# Engineering an antibody Fv against a nuclear transport factor 2 family protein

The target was a nuclear transport factor 2 family protein from Alphaproteobacteria, or possibly one domain of it. Its site comprised an N-terminal loop, the following helical face, and neighboring strands and loops.

Target sequence: MTPEKETQSFAIPQAIAETLSRYIDGARSGDVALLRSAFTEGARVSGSYSGKPVSWSLQEFCDAVAKGGAAPGLEARVVSMESAGGAAMARLEAQNWRGTRYTDFFVLVRQGDGWRIDSKVFFAHARA

Starting Fv: VH: EVQLVQSGAEVKKPGSSVKVSCKASGGTSSFLVMSWVRQAPGQGLEWMGGINFLNGVTNYAQKFQGRVTITADESTSTAYMELSSLRSEDTAVYYCARLTFGRVLRWIWGQGTLVTVSS VL: NFMLTQPHSVSESPGKTVTISCTRSSGKIDERFIYWYQQRPGSAPTTVIYRDKDHPSGVPDRFSGSIDSSSNSASLTISGLKTEDEADYYCQSSDVSQEQVVFGGGTKLTVL

Backbone model:
Amino acid sequence: MTPEKETQSFAIPQAIAETLSRYIDGARSGDVALLRSAFTEGARVSGSYSGKPVSWSLQEFCDAVAKGGAAPGLEARVVSMESAGGAAMARLEAQNWRGTRYTDFFVLVRQGDGWRIDSKVFFAHARA
Amino acid sequence: EVQLVQSGAEVKKPGSSVKVSCKASGGTSSFLVMSWVRQAPGQGLEWMGGINFLNGVTNYAQKFQGRVTITADESTSTAYMELSSLRSEDTAVYYCARLTFGRVLRWIWGQGTLVTVSS
Amino acid sequence: NFMLTQPHSVSESPGKTVTISCTRSSGKIDERFIYWYQQRPGSAPTTVIYRDKDHPSGVPDRFSGSIDSSSNSASLTISGLKTEDEADYYCQSSDVSQEQVVFGGGTKLTVL
């Protein structure tokens, strides 16, 4: 039996971007339910925050976002995406998350015709 | 803010081809996807195909398969749609629409290009 | 493939509220974003709703979107109707598995 060959897709970038928009719009508005909808239930969020490493469950990340509140000036752009079958990765540059620039690296899984973030690893840039 | 500017109106004979351009300018570039959509007089919006800007992959609506070619030139931020073997029913306004990711994820539309196919 | 079905036309008086439906034929309506576009005669479409219910800056709050999972549909609601709202309205989503963009057939809104 020949392994199934995954071809590059025209439409997968849009599906991933829709997931990333739930993440960004949720963070911008402080809408935790919208934010959570971008992730798998078991997702992890890791990075370095104020020089300290963090490793959060999805719930811990959502709680941190809720505590920080809305980020009304938040904007983002997608720098890159790649996919293979039901696996994907993306890099997103977020500006002005309450005055801080972030680089986010995502690993995503397909669920149905959509995608969810299974892991986020971030870097918080120094404030200017 | 991104603006999409399309090439001007064209009058074509049956059996010929037309190539419409769509140039993005202004704002931060979003390198997601672009669609080509047409609208015949008095009719609805009809998706023709699109291109993934990240890797150049195209896909076309079944109705246009074999007659439409979509390309992009990253150096000039311009995409193109070429429709061959033109017929009178191809008379329509042709739109490009680009999915952008900035403040919000949304489709931005070009002004439209009228293509008239007449003998 | 799925289809998005809209009523061909709707009408209502100024100041009143109108709702335009967009029903997905197969699969679930909430699997994909629903975008709504307004197209006035002679003009290009413009986005009035993105991500099912939100709107870009410059779109009045009287435009709202919603999803109804039980009827497998999205809706565009326009309250406080003005004569300037008279236009064609299209819903749109994407079918990733089929590599397609799907438009509804369009709804002509008449404000009488």
């Amino acid at each position: 039996m020949t392994p199934e060959k995954e071809t590059q897709s025209f439409a997968i970038p849009q599906a991933i971007a829709e997931t990333l928009s739930r993440y960004i719009d949720g963070a911008r508005s402080g809408d935790v339910a919208l934010l959570r909808s971008a992730f798998t239930e078991g997702a992890r969020v890791s990075g370095s925050y104020s020089g300290k490493p963090v490793s959060w469950s999805l719930q811990e990340f959502c709680d941190a976002v809720a505590k920080g509140g809305a980020a009304p000036g938040l904007e983002a752009r997608v720098v890159s995406m790649e996919s293979a079958g039901g696996a994907a990765m993306a890099r997103l540059e977020a500006q002005n998350w309450r005055g801080t620039r972030y680089t986010d690296f995502f690993v995503l899984v397909r669920q149905g015709d959509g995608w969810r973030i299974d892991s986020k690893v971030f870097f918080a840039h120094a404030r200017a | 803010e991104v603006q999409l500017v399309q090439s001007g109106a064209e009058v074509k004979k049956p059996g010929s081809s037309v190539k419409v351009s769509c140039k993005a300018s202004g704002g931060t570039s979003s390198f997601l996807v672009m669609s080509w959509v047409r609208q015949a007089p008095g009719q609805g919006l009809e998706w023709m195909g699109g291109i993934n800007f990240l890797n150049g992959v195209t896909n076309y609506a079944q109705k246009f398969q074999g007659r439409v070619t979509i390309t992009a030139d990253e150096s000039t931020s311009t995409a193109y749609m070429e429709l061959s073997s033109l017929r009178s029913e191809d008379t329509a306004v042709y739109y490009c629409a680009r999915l952008t990711f900035g403040r919000v994820l949304r489709w931005i539309w070009g002004q439209g290009t009228l293509v008239t196919v007449s003998s | 493939n799925f289809m998005l079905t809209q009523p061909h036309s709707v009408s209502e008086s100024p100041g009143k509220t109108v709702t335009i439906s967009c029903t997905r034929s197969s699969g679930k309506i909430d699997e994909r974003f629903i975008y709504w576009y307004q197209q006035r005669p002679g003009s290009a479409p413009t986005t009035v709703i993105y991500r099912d219910k939100d709107h870009p800056s410059g779109v009045p709050d009287r435009f709202s979107g919603s999803i109804d999972s039980s009827s497998n549909s999205a809706s565009l609601t326009i309250s406080g109707l003005k004569t300037e709202d008279e236009a064609d309205y299209y819903c749109q989503s994407s079918d990733v598995s089929q590599e397609q963009v799907v438009f509804g057939g369009g709804t002509k809104l008449t404000v009488l």

All structures and changes in binding described here were computed rather than measured. Numbering runs sequentially along each chain, not by an antibody scheme. Binder residues are marked VH or VL, and unmarked residues belong to the target. The starting Fv served as the current lead until a variant improved on it.

## 1. VH Val33Ile and VH Asn59Asp

Here VH Val33Ile and VH Asn59Asp were examined, and predicted binding was essentially unaffected. In CDR-H1, the larger isoleucine kept valine's contacts with Phe10 and Pro13 and also reached Gln14. In CDR-H2, aspartate lay against Phe10 as the similarly shaped asparagine had. Neither mutation was retained.

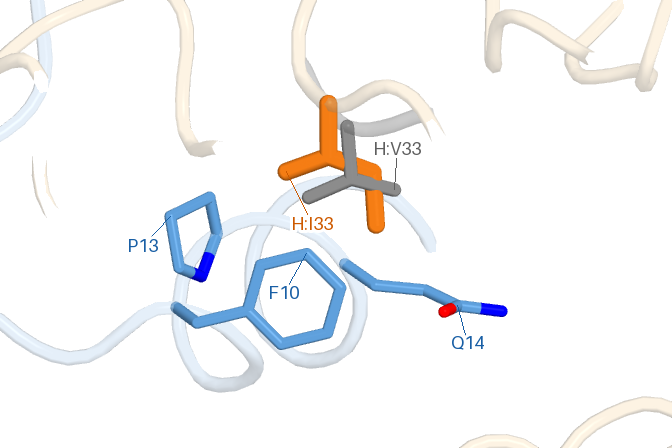
VH Val33Ile is shown with Phe10, Pro13 and Gln14, with the old side chain gray, the new one orange and target residues blue. Only one of the repeated predictions is pictured each time, with dashes for its possible hydrogen bonds; only those that persist from model to model count as bonds in the text.

## 2. VH Phe101Thr

According to the model, VH Phe101Thr likely diminished binding greatly. This CDR-H3 phenylalanine had bridged helical Ala17, Leu20, Ser21 and Ile24 and strand residues Ala76 and Val78. Threonine only grazed the patch, and the backbone hydrogen bond between VH Gly102 and Ala76 disappeared. The small, polar replacement probably left this mostly hydrophobic surface poorly covered, and it was discarded.

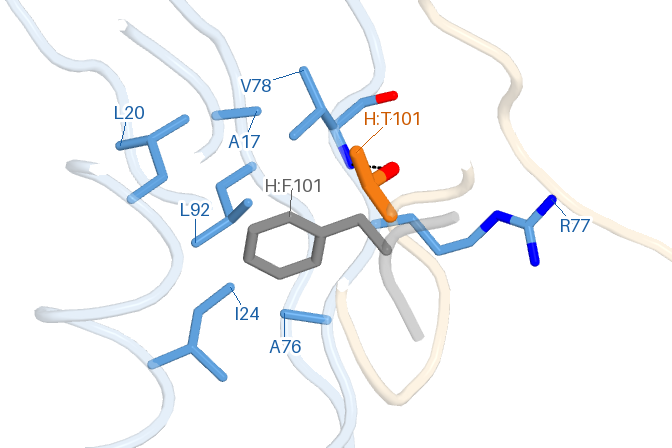
VH Phe101Thr is shown with Ala17, Leu20, Ile24, Ala76 and Val78.

## 3. VH Val104Gly and VL Ser97Arg

Compared with the current lead, VH Val104Gly with VL Ser97Arg was predicted to bind worse. The CDR-H3 position brushed Arg28 before and after, while the CDR-L3 position traded marginal contact with Asp113 for Lys5. Neighboring backbone hydrogen bonds rearranged: VH Gly102 switched from Ala76 to Arg28, and VH Arg103 lost its bond to Arg28. Glycine may have loosened the loop, although neither mutation was tested alone. Both were dropped.

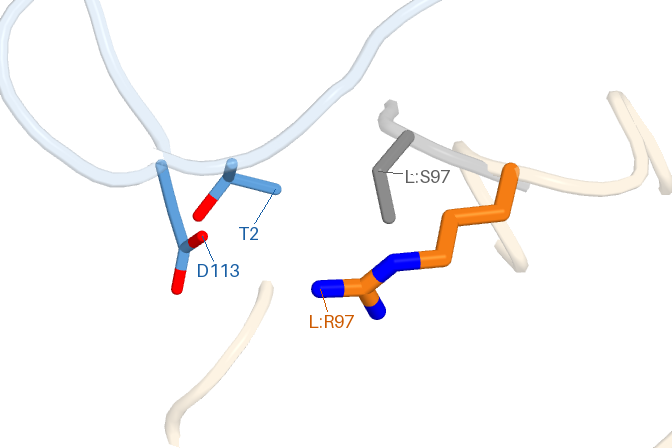
VL Ser97Arg is shown with Thr2 and Asp113.

## 4. VH Thr28Asp and VL Glu99Asp

The computed outcome of VH Thr28Asp with VL Glu99Asp was no real change in binding. The CDR-H1 position remained at the fringe of Arg77. In CDR-L3, the shorter acid kept its hydrogen bonds to the backbone of Phe10 and Ala11 but released Ser9. New VL bonds to Asp113 may have offset this and the loss of the VH Gly102 bond to Ala76. The current lead stood.

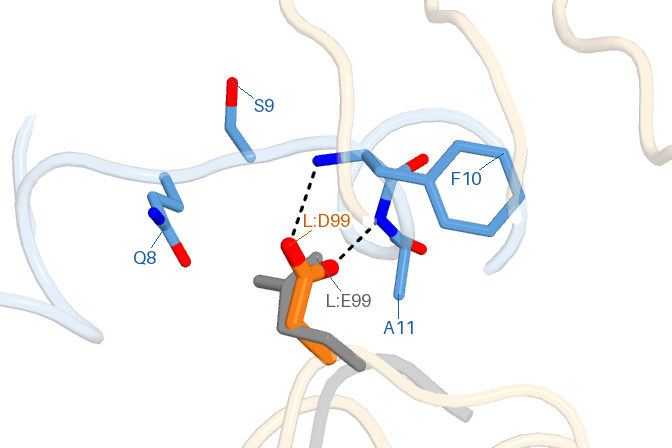
VL Glu99Asp is shown with Gln8, Ser9, Phe10 and Ala11.

## 5. VH Leu54Ile

Applied to this binder, VH Leu54Ile was predicted to be neutral for binding. Both isomers rested against Pro13 and Met81, suggesting that this CDR-H2 contact tolerated different branching. Leucine stayed.

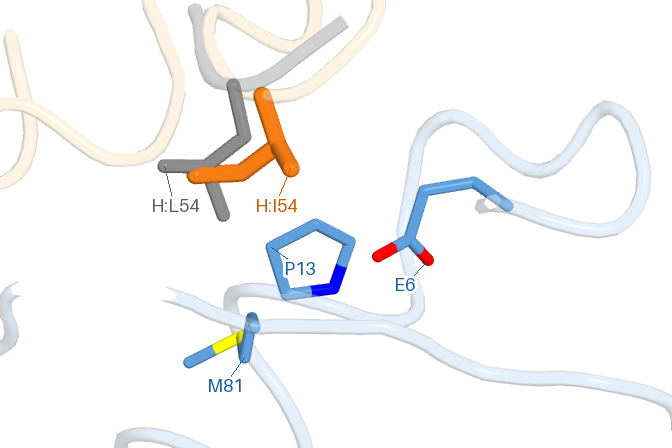
VH Leu54Ile is shown with Glu6, Pro13 and Met81.

## 6. VH Thr58Pro and VH Trp107Tyr

Together, VH Thr58Pro and VH Trp107Tyr pushed predicted binding downward. In CDR-H3, tyrosine turned a faint contact with Gln14 into a hydrogen bond, while VL Ser94 lost its own bond to that residue. In CDR-H2, proline gave up threonine's slight contact with Phe10 and may have constrained the backbone unfavorably. Either mutation could have been responsible, and neither was kept.

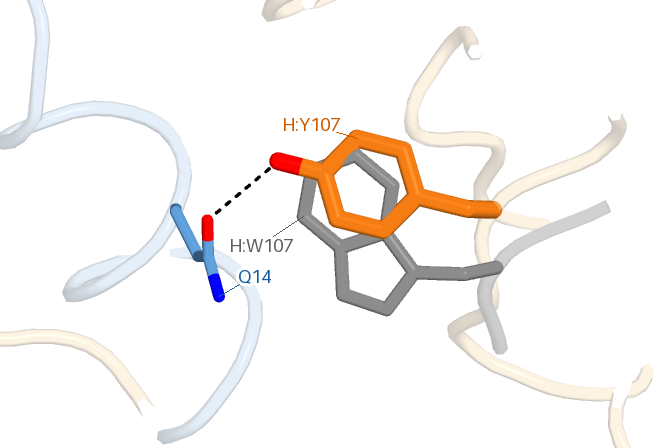
VH Trp107Tyr is shown with Gln14.

## 7. VH Phe101Leu

When VH Phe101Leu was examined, modelled binding was about the same. Leucine retained only Ser21 and Val78 from the ring's broad footprint. Its contrast with threonine suggested that hydrophobic bulk mattered more here than aromaticity. The current lead kept phenylalanine.

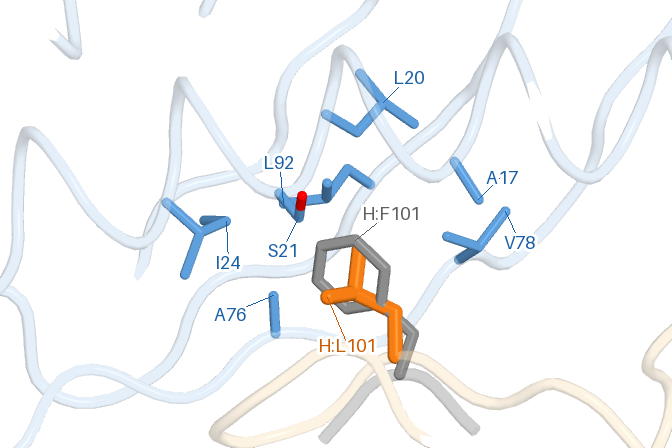
VH Phe101Leu is shown with Leu20, Ser21, Ile24 and Val78.

## 8. VH Asn52Met and VH Val57Ile

The model indicated that VH Asn52Met with VH Val57Ile, both in CDR-H2, likely diminished binding. Methionine still met Phe10 and Pro13 but could not donate asparagine's hydrogen bond to the Ser9 backbone. Isoleucine kept Gln8 while losing Ser9 and Phe10. The added bulk may have fitted this target loop poorly, and the pair was set aside.

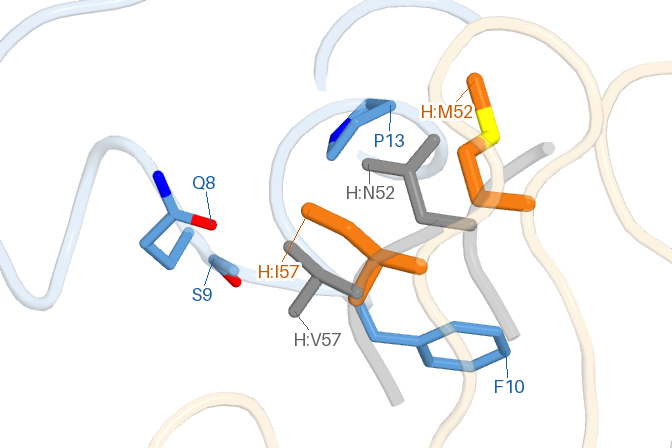
VH Asn52Met and VH Val57Ile are shown with Gln8, Ser9, Phe10 and Pro13.

## 9. VL Asp30Glu and VL Arg51Tyr

Against the current lead, VL Asp30Glu with VL Arg51Tyr was equivalent in predicted binding. Neither acid at the CDR-L1 position engaged the target consistently. In CDR-L2, tyrosine gave up arginine's salt bridge to Asp25 and merely skimmed Ser21 and Asp25. The bridge thus appeared dispensable, perhaps because water competes well for surface charges. The variant was not adopted.

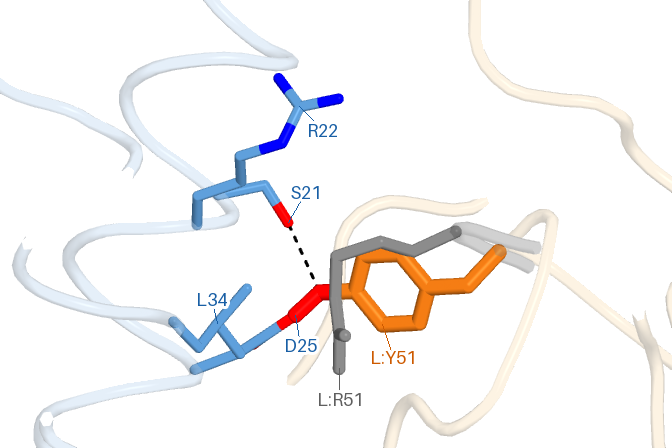
VL Arg51Tyr is shown with Ser21, Arg22, Asp25 and Leu34.

## 10. VH Ile51Val and VH Thr58Met

The predicted outcome of VH Ile51Val with VH Thr58Met was a loss of binding. Both original CDR-H2 residues had lightly touched Phe10; valine still did, whereas methionine did not. These contacts did not explain the result. Replacing VH Thr58 had again accompanied a decline, though never in isolation. Both mutations were dropped.

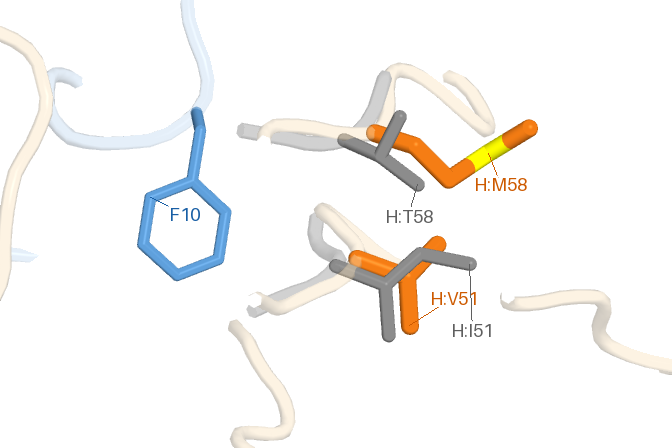
VH Ile51Val and VH Thr58Met are shown with Phe10.

## 11. VH Leu99Thr and VH Leu105Ala

Applied to CDR-H3, VH Leu99Thr and VH Leu105Ala were predicted to be strongly detrimental to binding. Threonine kept the contact with Gln14 and added a hydrogen bond to it. Alanine, however, scarcely reached Ser21, where leucine had covered Ala17, Glu18 and Ser21. The VH Gly102 bond to Ala76 also broke. Lost nonpolar coverage of the helix probably outweighed the polar gain, and both leucines stayed.

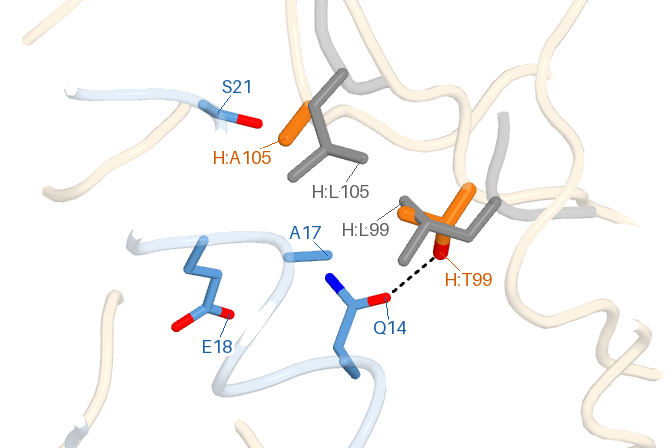
VH Leu105Ala and VH Leu99Thr are shown with Gln14, Ala17, Glu18 and Ser21.

## 12. VL Phe33Arg and VL Arg51Glu

In essence, VL Phe33Arg and VL Arg51Glu moved predicted binding in neither direction. In CDR-L1, arginine maintained contact and hydrogen bonding with Glu18 but lost phenylalanine's packing against Ser21 and Arg22. In CDR-L2, glutamate replaced the salt bridge with a like charge near Asp25. This edge of the site seemed permissive, but the current lead was unchanged.

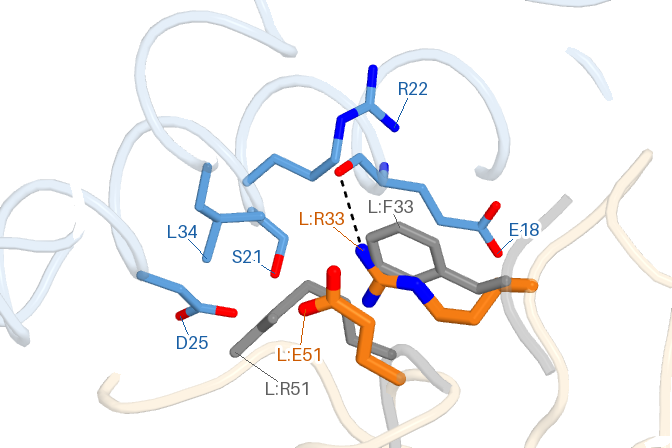
VL Phe33Arg and VL Arg51Glu are shown with Glu18, Ser21, Arg22 and Asp25.

## 13. VL Glu31Asp and VL Glu99Asp

Here VL Glu31Asp and VL Glu99Asp were examined, and predicted binding was enhanced. In CDR-L1, glutamate had simply placed a like charge near Asp113. Aspartate kept that proximity but settled against Gly112 and Asp113, hydrogen bonding to the latter's backbone. VL Asp99 preserved glutamate's bonds to Ser9, Phe10 and Ala11.

Elsewhere, VL Arg24 gained a salt bridge to Asp113, VL Val96 met Trp115, and VH Ser30 met Arg77, although CDR-H2 lost some packing on Phe10 and Pro13. Because VL Glu99Asp had also appeared in a neutral pair, VL Glu31Asp was a plausible contributor, but its effect was not isolated. Both were carried forward in the new current lead.

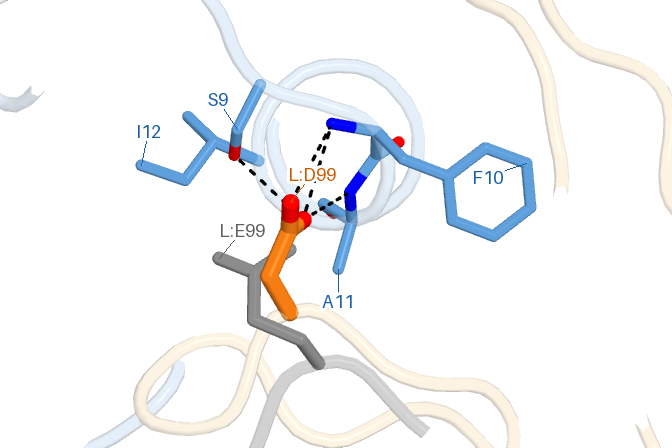
VL Glu99Asp is shown with Ser9, Phe10, Ala11 and Ile12.

## 14. VH Ser30Gln

According to the model, VH Ser30Gln likely enhanced binding. Serine in CDR-H1 had rested on Arg77 alone, whereas glutamine also reached Val78 and hydrogen bonded to its backbone. The longer side chain probably suited the position because it delivered an amide to an accessible strand edge. Nearby, VH Phe101 gained contact with Arg77, and the VH Gly102 backbone bonded to Arg28. This variant became the current lead.

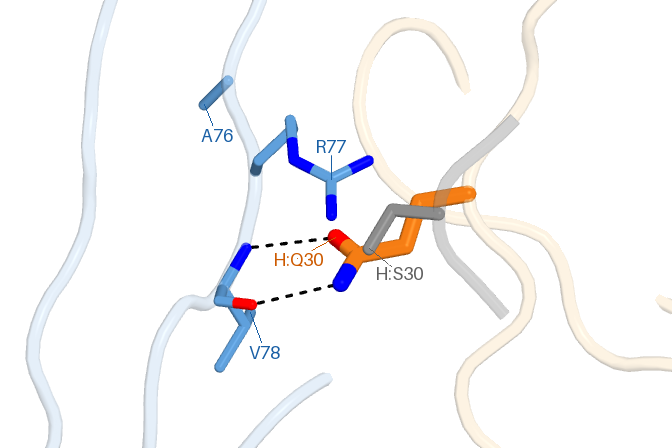
VH Ser30Gln is shown with Ala76, Arg77 and Val78.

## 15. VH Val33Gly and VH Asn52Ser

Relative to the current lead, VH Val33Gly with VH Asn52Ser gave equivalent computed binding. Glycine lost valine's contact with Phe10, while serine lay against Phe10 instead of asparagine's partner, Pro13. VH Val57 and VH Asn59 also closed on Phe10, possibly compensating for the smaller side chains. Neither mutation was retained.

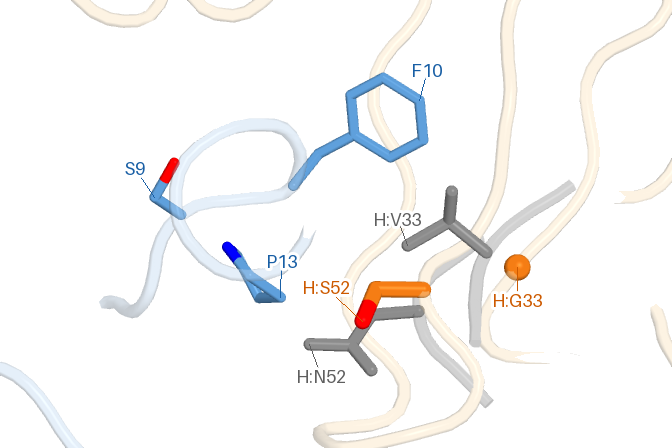
VH Asn52Ser and VH Val33Gly are shown with Ser9, Phe10 and Pro13.

## 16. VH Leu32Thr and VH Val33Tyr

The modelled outcome of VH Leu32Thr with VH Val33Tyr, both in CDR-H1, was a large loss of binding. Threonine abandoned leucine's contact with Val78, while tyrosine met Phe10 as valine had. Packing also vanished between VH Gln30 and Val78, VH Leu105 and Ala17, and VH Trp107 and Gln14. Lost hydrophobic contact, crowding by tyrosine, or both may have displaced the loops. The pair was discarded.

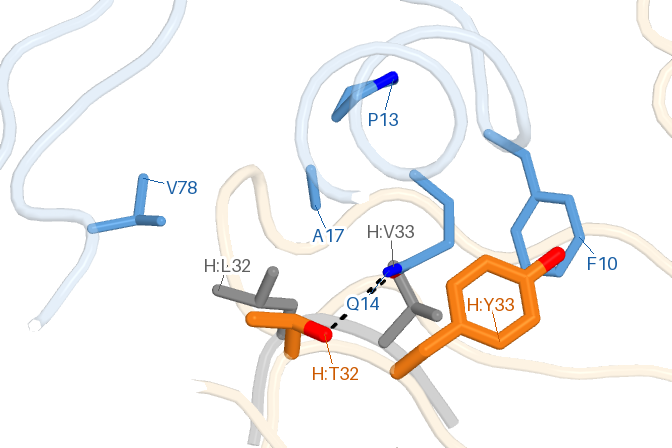
VH Val33Tyr and VH Leu32Thr are shown with Phe10, Pro13, Gln14, Ala17 and Val78.

## The final design and what the predictions favor

The best design carried VH Ser30Gln, VL Glu31Asp and VL Glu99Asp. It was predicted to bind far better than the starting Fv, and its interface was modelled with confidence.

Final Fv: VH: EVQLVQSGAEVKKPGSSVKVSCKASGGTSQFLVMSWVRQAPGQGLEWMGGINFLNGVTNYAQKFQGRVTITADESTSTAYMELSSLRSEDTAVYYCARLTFGRVLRWIWGQGTLVTVSS VL: NFMLTQPHSVSESPGKTVTISCTRSSGKIDDRFIYWYQQRPGSAPTTVIYRDKDHPSGVPDRFSGSIDSSSNSASLTISGLKTEDEADYYCQSSDVSQDQVVFGGGTKLTVL

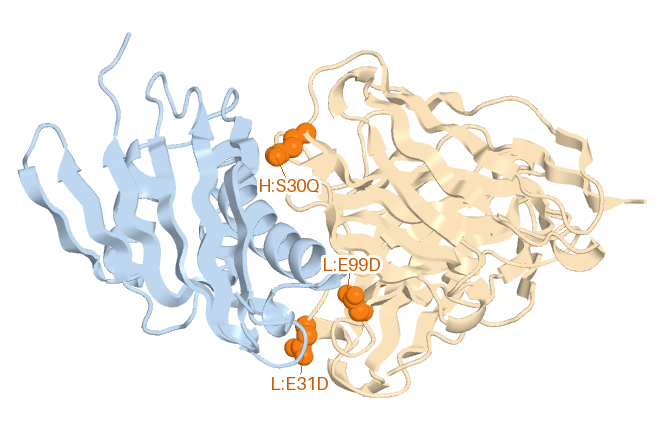
The final complex is shown with the target pale blue, the binder pale orange and the side chains that differ from the start as orange spheres.

The predictions favored a hydrophobic center, with phenylalanine or leucine at VH position 101, between the target's helix and the strand bearing Val78. Evidence from paired mutations also supported keeping the leucines at VH positions 32, 99 and 105.

Around this center, they favored polar side chains that reached the target's backbone: VH Gln30 at Val78 and, as a pair, VL Asp31 at Asp113 and VL Asp99 at Phe10 and Ala11. Charge pairing with Asp25 appeared to matter little.

The clearest change to avoid was replacing the central hydrophobic residues with small or polar ones. More tentatively, the predictions disfavored glycine at VH position 104, replacement of VH Thr58, and much added bulk around Phe10.